Researcher: The target is acetolactate synthase from Rhodobacterales, and the binder is a nanobody.

Target sequence: MIYKTLAPITLALVATAATAQEVIVPSGIDVQLYDVILEPATQTARFRFHAPDIGGENGVSFAQAVPDIQYLCDEIVVPGLAENGWMGGDVVISLSANKVAFGVAHPETIQYFQPFSIQAGACMWEDF

Starting nanobody: QVQLVESGGGLVQAGGSLRLSCAASGFTISDSFFWWYRQAPGKEREWVAAIHVSKGSTWYADSVKGRFTISRDNAKNTVYLQMNSLKPEDTAVYYCNVAIPLAEFVYEKYWGQGTQVTVSA

The two are predicted to dock like this:
């Protein structure tokens, strides 16, 4: 059995913090990472963020959040996955107006979902 | 004591240019994240631009992309907003805002007092 200790890392700090972690994003809205789901069978990593100001009549639209979502993938997700030795190339980022359970429908909560593929250390925006 | 002081606002004709400055004191900007926001009369404050000072990465709201440029000068401890091709709808009070890292995922945030930009038709 090979045991390796990774250097102090952003994803390790995310994994050890059971509570929400504030993340600075380009638009300056409040964003907190509250859940990470790694799916080895599909090689997919899901990073779930709470962003209370999205949606609604006066809230941040998906189009307005695009720079933030791209930033989260490139600057938070990719470095964290690399430092933890995750080799999967698919990422899904979610922004949710409220913290919600994974795998259960929450039609009352505004959520944005964005899939990416990781190519050469950068997140490539995918349709889906 | 941390302070942000905006300057460079004023009255300008449509199509003109202005350069706003956000002079920081009480800390060194090199590790900070800066934003420009603006607020027109009767409207909510809206994001304009952002810069990650150490990396030099920049981001812009769609309404200003291609016309505005955010930059920094670490030696002067100052962040700038160069505004070109100004339109009457750019009329607002412009604020700079900073997040200063104290630790990973821990930040102190400060606002400036704002500078008025008025663009006449």
């Amino acid at each position: 059995m090979i045991y390796k200790t990774l250097a102090p890392i952003t994803l390790a700090l995310v994994a050890t913090a059971a509570t929400a972690q504030e993340v600075i994003v380009p638009s300056g809205i409040d964003v907190q990472l509250y859940d990470v789901i790694l799916e080895p069978a599909t090689q997919t990593a899901r990073f779930r963020f709470h962003a209370p100001d999205i949606g609604g009549e006066n809230g941040v639209s998906f189009a307005q959040a695009v720079p933030d979502i791209q930033y989260l993938c490139d600057e938070i997700v990719v470095p964290g996955l690399a430092e933890n030795g995750w080799m999967g190339g698919d990422v899904v980022i979610s922004l949710s107006a409220n913290k919600v359970a994974f795998g259960v429908a929450h039609p009352e909560t505004i959520q944005y979902f964005q899939p990416f593929s990781i190519q050469a250390g950068a997140c490539m925006w995918e349709d889906f | 004591q941390v302070q942000l002081v905006e300057s460079g606002g004023g009255l300008v004709q449509a199509g003109g240019s202005l350069r706003l400055s956000c002079a920081a004191s009480g800390f060194t900007i090199s590790d900070s994240f800066f934003w420009w926001y603006r607020q027109a009369p009767g409207k909510e404050r809206e994001w304009v631009a952002a810069i990650h000072v150490s990396k030099g990465s920049t981001w812009y709201a769609d309404s200003v992309k291609g016309r505005f440029t955010i930059s920094r000068d670490n030696a002067k401890n100052t962040v700038y907003l160069q505004m070109n091709s100004l339109k009457p709808e750019d009329t607002a009070v412009y604020y700079c805002n900073v997040a200063i890292p104290l630790a990973e995922f821990v930040y102190e945030k400060y606002w400036g007092q704002g500078t008025q930009v008025t663009v006449s038709a």

Where is the site?

Modeller: It spans the target loop from T19 to G28 and helical residues including P67, Y71 and E75. Numbering is sequential along each chain, without an antibody scheme. All structures and outcomes here are computed, not measured, and real binding may differ.

Researcher: Assume the first round introduces E104->R, V106->G and E108->D into the binder's CDR3. Is binding predicted to drop?

Modeller: Yes, it's predicted to drop sharply. None of the original residues holds a steady target contact, yet the variant cannot be placed reliably. Glycine may loosen the loop, but contacts don't explain the loss.

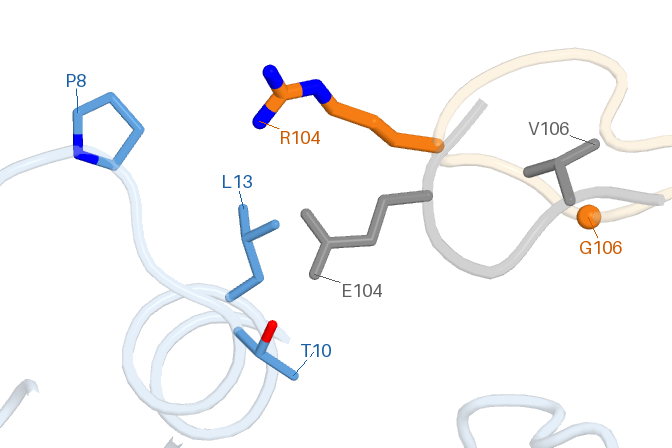
E104->R and V106->G overlaid on the earlier pose near target P8, T10 and L13, with old side chains gray, new ones orange and target residues blue. The close-ups each come from a single predicted structure, whose polar contacts are dashed; only those that persist from model to model count as bonds in the text.

Researcher: Does K55->H with W59->L and K109->W lose or gain affinity?

Modeller: It loses much of its predicted affinity, leaving no dependable pose. Binder K55 and K109 form salt bridges with target E75 and E22, while binder W59 rests against target P26 and Y71. Losing any of these could matter.

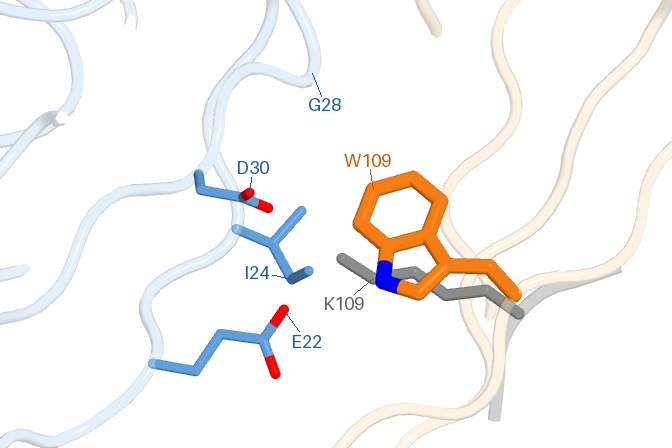
K109->W overlaid on the earlier pose, with target E22, I24, G28 and D30.

Researcher: Which direction does binding move with H52->L and F105->Y?

Modeller: Far downward in the prediction, and the pose shifts. Binder position 52 loses its faint contact with target Y71. Binder F105 lies against target Q21, whereas tyrosine only grazes target T19, Q21 and E22.

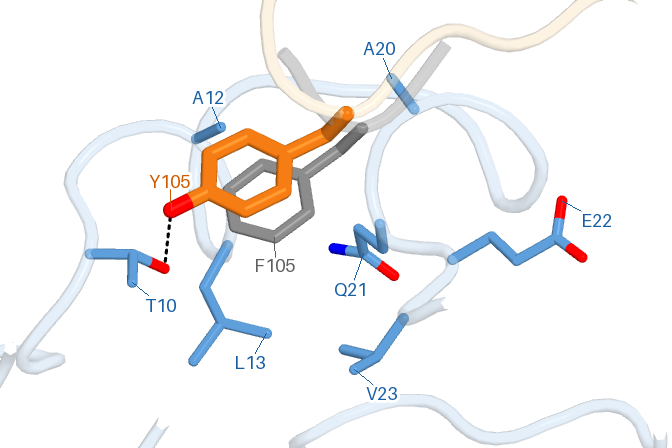
F105->Y, with target A20, Q21, E22 and V23.

Researcher: Suppose F33->L, F105->D and Y107->I go in. Is binding expected to fall?

Modeller: Yes, a steep fall is expected, with no clear placement. Binder F33 covers target I24, V25, P26 and Y71, while binder F105 and Y107 meet target Q21 and I24. Replacing all three rings probably strips away too much packing surface.

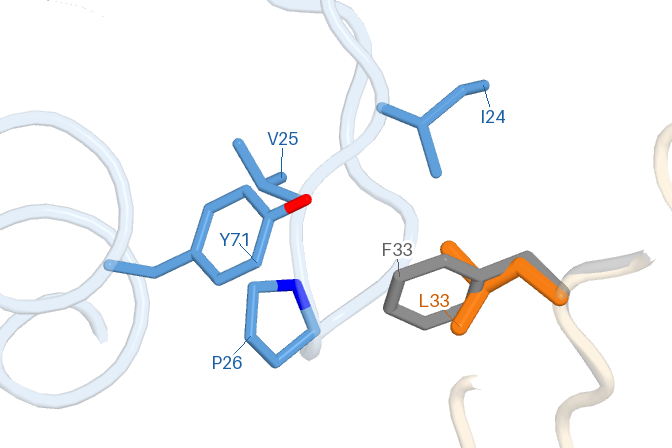
F33->L overlaid on the earlier pose, with target I24, V25, P26 and Y71.

Researcher: Does F105->G alone lose or gain affinity?

Modeller: It loses heavily in the prediction, and the pose becomes uncertain. Glycine leaves no side chain against target Q21 and may make CDR3 too flexible.

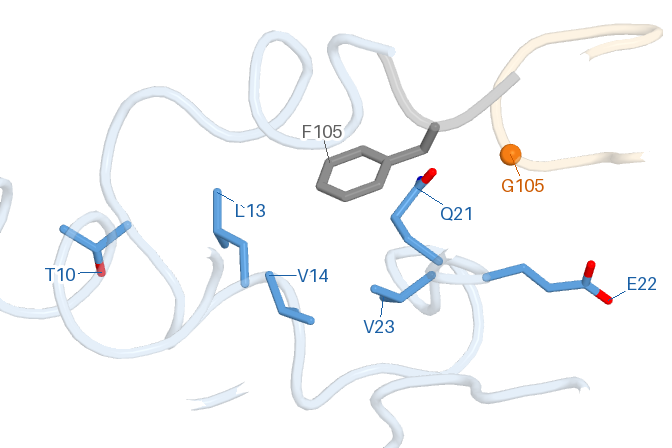
F105->G, with target Q21, E22 and V23.

Researcher: Which way does binding go with E104->D?

Modeller: Sharply downward, as modelled, without a reliable pose. Binder E104 has no stable target partner, and aspartate keeps its charge, so the contacts offer no explanation.

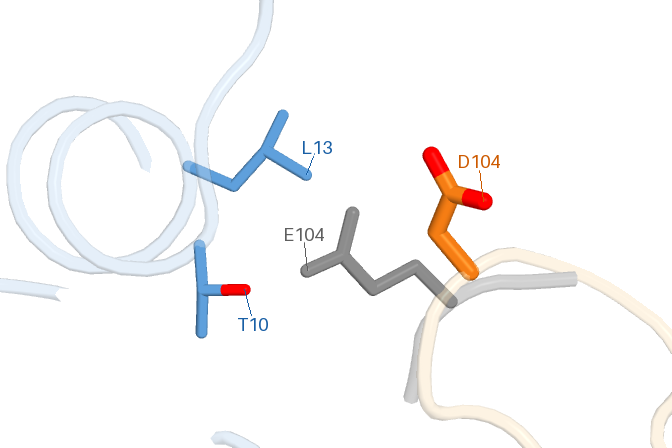
E104->D overlaid on the earlier pose, with target T10 and L13.

Researcher: Assume F105->V is introduced. Is binding predicted to drop?

Modeller: Yes, the predicted drop is large, and the binder has no convincing placement. Valine is hydrophobic but short and beta-branched, so it may not reach target Q21 as phenylalanine does.

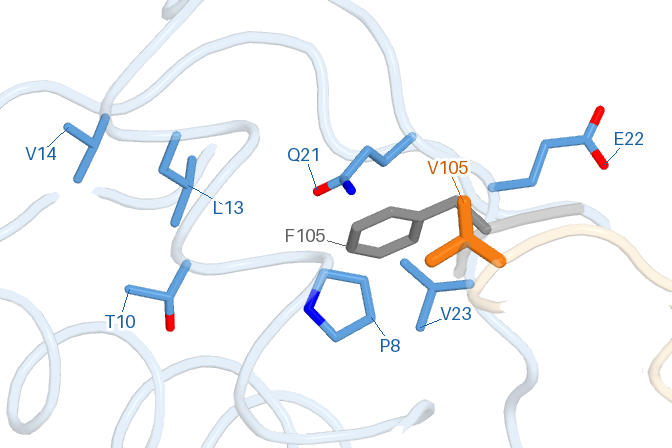
F105->V, with target Q21, E22 and V23.

Researcher: Does combining A50->S, H52->L and F105->Y lose or gain affinity?

Modeller: It gains predicted affinity and becomes the best design so far. Binder S50 keeps alanine's packing against target P26 and adds a hydrogen bond to its backbone. Binder Y105 sits against target Q21, while binder L52 has no steady partner. Only serine separates this variant from round three, so its hydrogen bond plausibly anchors the pose.

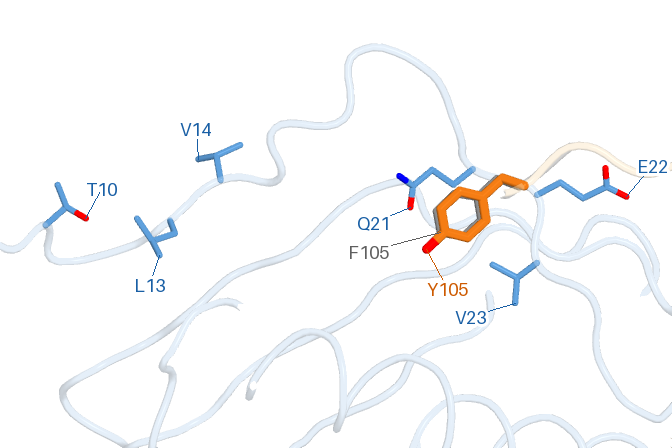
F105->Y, with target L13, Q21, E22 and V23.

Researcher: From that design, where does binding move with F33->N and A99->Y?

Modeller: Downward in the prediction, and into a different pose. Binder F33 and A99 both touch target I24. Their replacements lie against target M87 instead, with asparagine hydrogen bonding to the target G85 backbone and tyrosine to target Q43. New hydrogen bonds need not make a better interface.

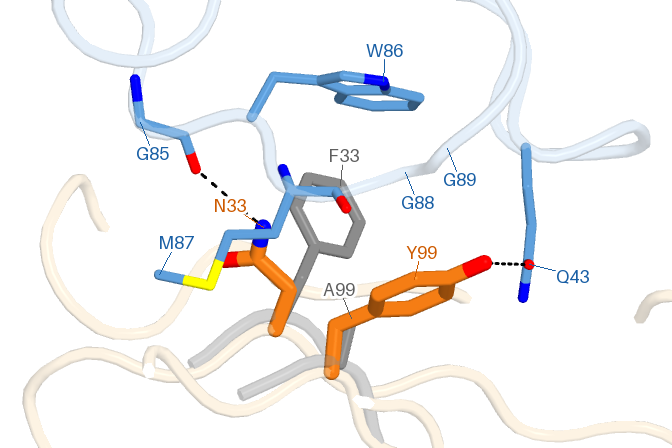
F33->N and A99->Y, with the old binder overlaid on the new pose near target Q43, G85 and M87.

Researcher: Suppose W35->T, S50->E and Y107->V are made. Is binding expected to weaken?

Modeller: Yes, it's expected to weaken severely, and no trustworthy pose emerges. Binder W35 and S50 hydrogen bond to the target loop's backbone, and binder W35 and Y107 press on target I24. Smaller residues probably leave gaps, while glutamate may crowd target P26.

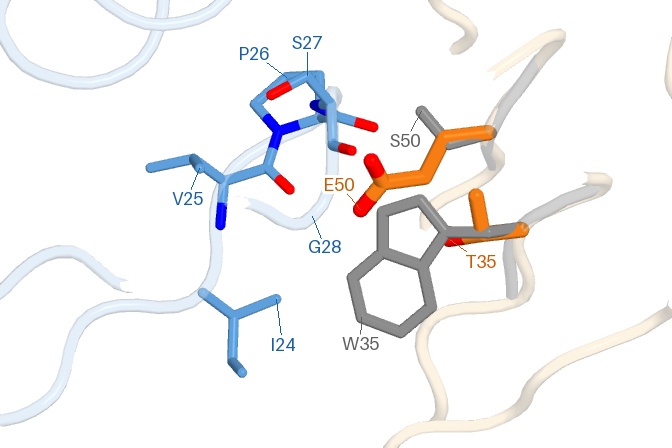
S50->E and W35->T overlaid on the earlier pose, with target I24 through G28.

Researcher: Does E104->R lose or gain affinity against the best design so far?

Modeller: Neither, by prediction, so it is not kept. Arginine forms a salt bridge with target E83 where glutamate has no steady contact. The cost of shedding water may offset that attraction.

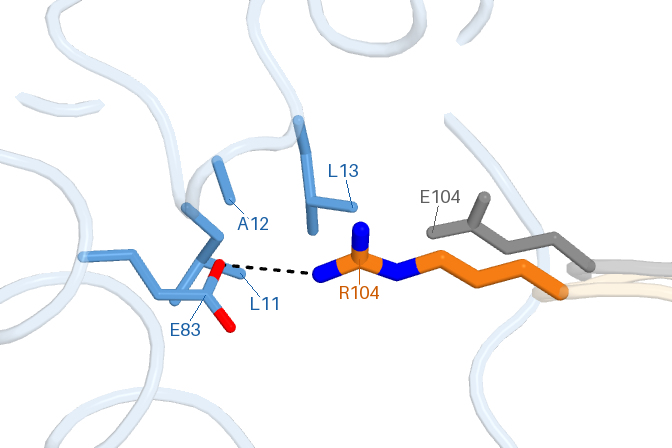
E104->R, with target L11, A12, L13 and E83.

Researcher: Which direction does binding take with F33->W, S50->A and Y105->L?

Modeller: Downward, as computed. Binder W33 touches target V25 in place of P26, binder A50 cannot make serine's hydrogen bond, and binder W35 loses its bond to the target V25 backbone. Binder L105 still meets target Q21. A looser hold on the backbone may be responsible.

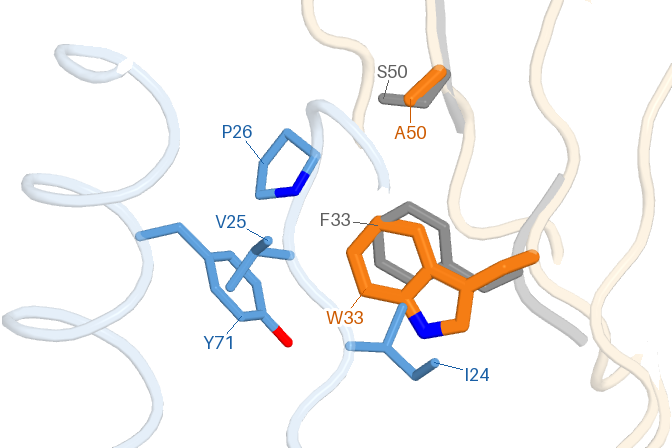
F33->W and S50->A, with target I24, V25, P26 and Y71.

Researcher: Assume W59->Y and E108->D are introduced. Is binding predicted to drop?

Modeller: No, it's predicted to rise, and both carry forward. Binder Y59 keeps tryptophan's contacts with target P26 and Y71 and adds P67, while binder L52 and K55 settle against target E75. The smaller ring may fit better, though binder D108, which like the glutamate before it has no lasting target partner, could contribute indirectly.

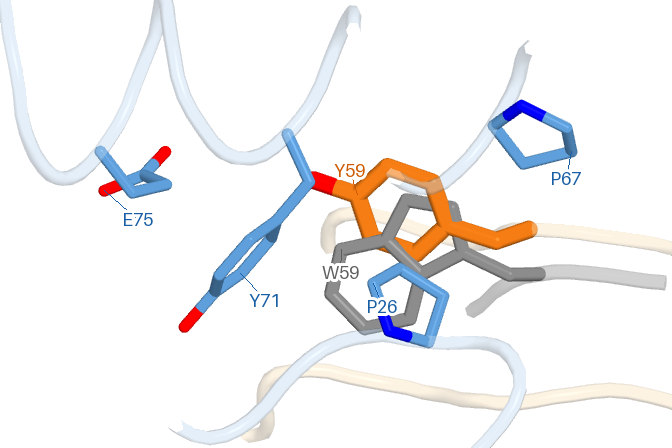
W59->Y, with target P26, P67, Y71 and E75.

Researcher: Does Y105->L alone lose or gain affinity?

Modeller: It gains modelled affinity and is kept. Leucine gives up target V23 but stays against Q21, and its backbone hydrogen bonds to that of target E22. Binder W35 loses contact with target G28. Leucine may let the backbones approach while retaining reach that glycine and valine lack. In round twelve, the other edits may mask this benefit.

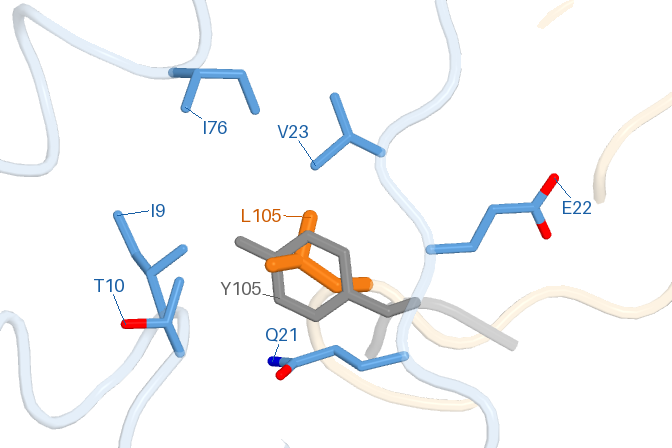
Y105->L, with target Q21, E22, V23 and I76.

Researcher: Where does binding go with F33->I, Y59->I and V106->Y?

Modeller: Far downward, as predicted, with no settled pose. Binder F33 and Y59 both lie against target P26 and Y71, and isoleucines may not cover that surface as rings do. Binder V106 only skims target T19 and A20, where tyrosine might be too bulky. No single edit can be blamed.

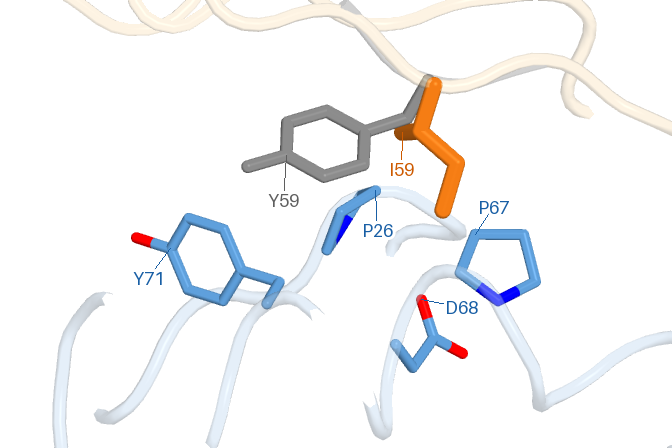
Y59->I overlaid on the earlier pose, with target P26, P67, D68 and Y71.

Researcher: Suppose L52->Q is introduced. Is binding predicted to drop?

Modeller: Yes, it's predicted to drop. Leucine rests against target E75, whereas glutamine only brushes target Y71 and E75. A nonpolar side chain may suit that glutamate's carbon stem better. Added contacts from binder W35 to target G28 and binder Y107 to target E22 don't compensate.

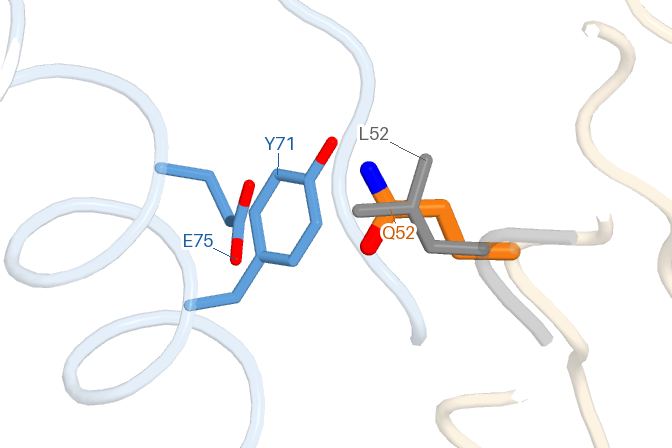
L52->Q, with target Y71 and E75.

Researcher: Does the Y59->Q variant lose or gain affinity?

Modeller: It loses a great deal of computed affinity, and its placement becomes unreliable. Tyrosine spans target P26, P67 and Y71. Proline and tyrosine rings pack well against an aromatic face, which flexible, polar glutamine probably cannot replace.

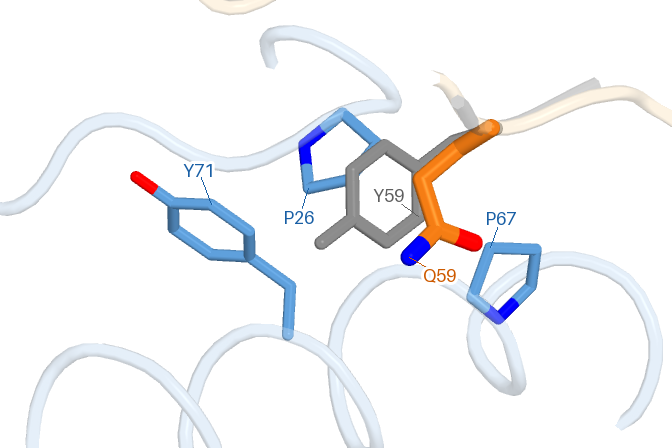
Y59->Q, with target P26, P67 and Y71.

Researcher: Which direction does binding move with F33->V and L52->F?

Modeller: Steeply downward, as modelled. Binder V33 keeps target I24 but lets go of P26 and Y71. Binder F52 reaches all three, giving up leucine's contact with target E75. Binder K55 and Y59 also stop packing against target E75 and P67, although binder W35 regains target G28 and binder Y37 hydrogen bonds to the target S27 backbone. A ring at 52 apparently cannot stand in for one at 33.

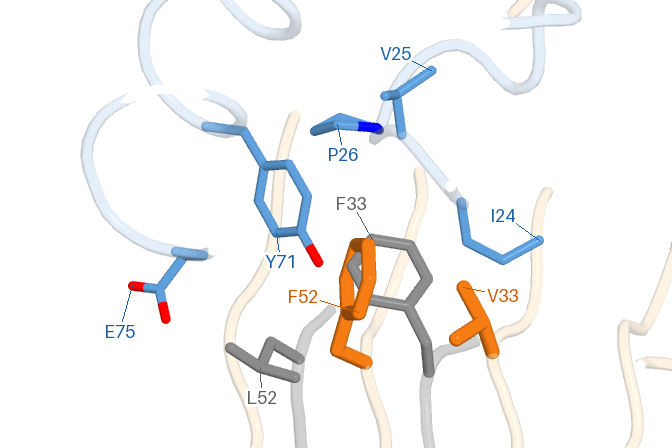
F33->V and L52->F, with target I24, V25, P26, Y71 and E75.

Researcher: Which design is best overall?

Modeller: The one from round fourteen, predicted to bind far better than the start, with a confidently modelled interface. Its net edits are A50->S, H52->L, W59->Y, F105->L and E108->D.

Final nanobody: QVQLVESGGGLVQAGGSLRLSCAASGFTISDSFFWWYRQAPGKEREWVASILVSKGSTYYADSVKGRFTISRDNAKNTVYLQMNSLKPEDTAVYYCNVAIPLAELVYDKYWGQGTQVTVSA

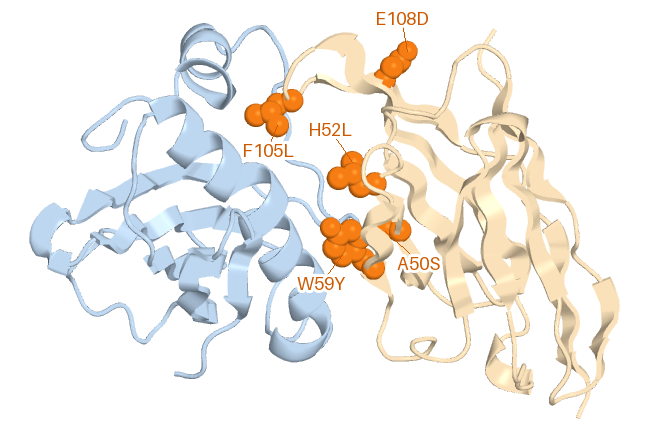
The whole final complex, with the target pale blue, the binder pale orange and side chains that differ from the start as orange spheres.

Researcher: What does this target want from a binder?

Modeller: The predictions favor aromatic side chains around target I24, P26, P67 and Y71, supplied by binder F33, W35, W47, Y59 and Y107. They also favor hydrogen bonds to the target loop's backbone, from binder W35, W47 and a small donor, serine, at 50. Binder position 105 appears to need enough bulk to meet target Q21, with leucine faring best. Leucine also suits binder position 52 beside target E75, while binder K55 and K109 pair with target E75 and E22.

They disfavor glycine or valine at binder position 105, glutamine at 52 or 59, and aspartate at 104. Every variant replacing binder F33 also fares worse, though always alongside other edits, so keeping that phenylalanine is the cautious choice.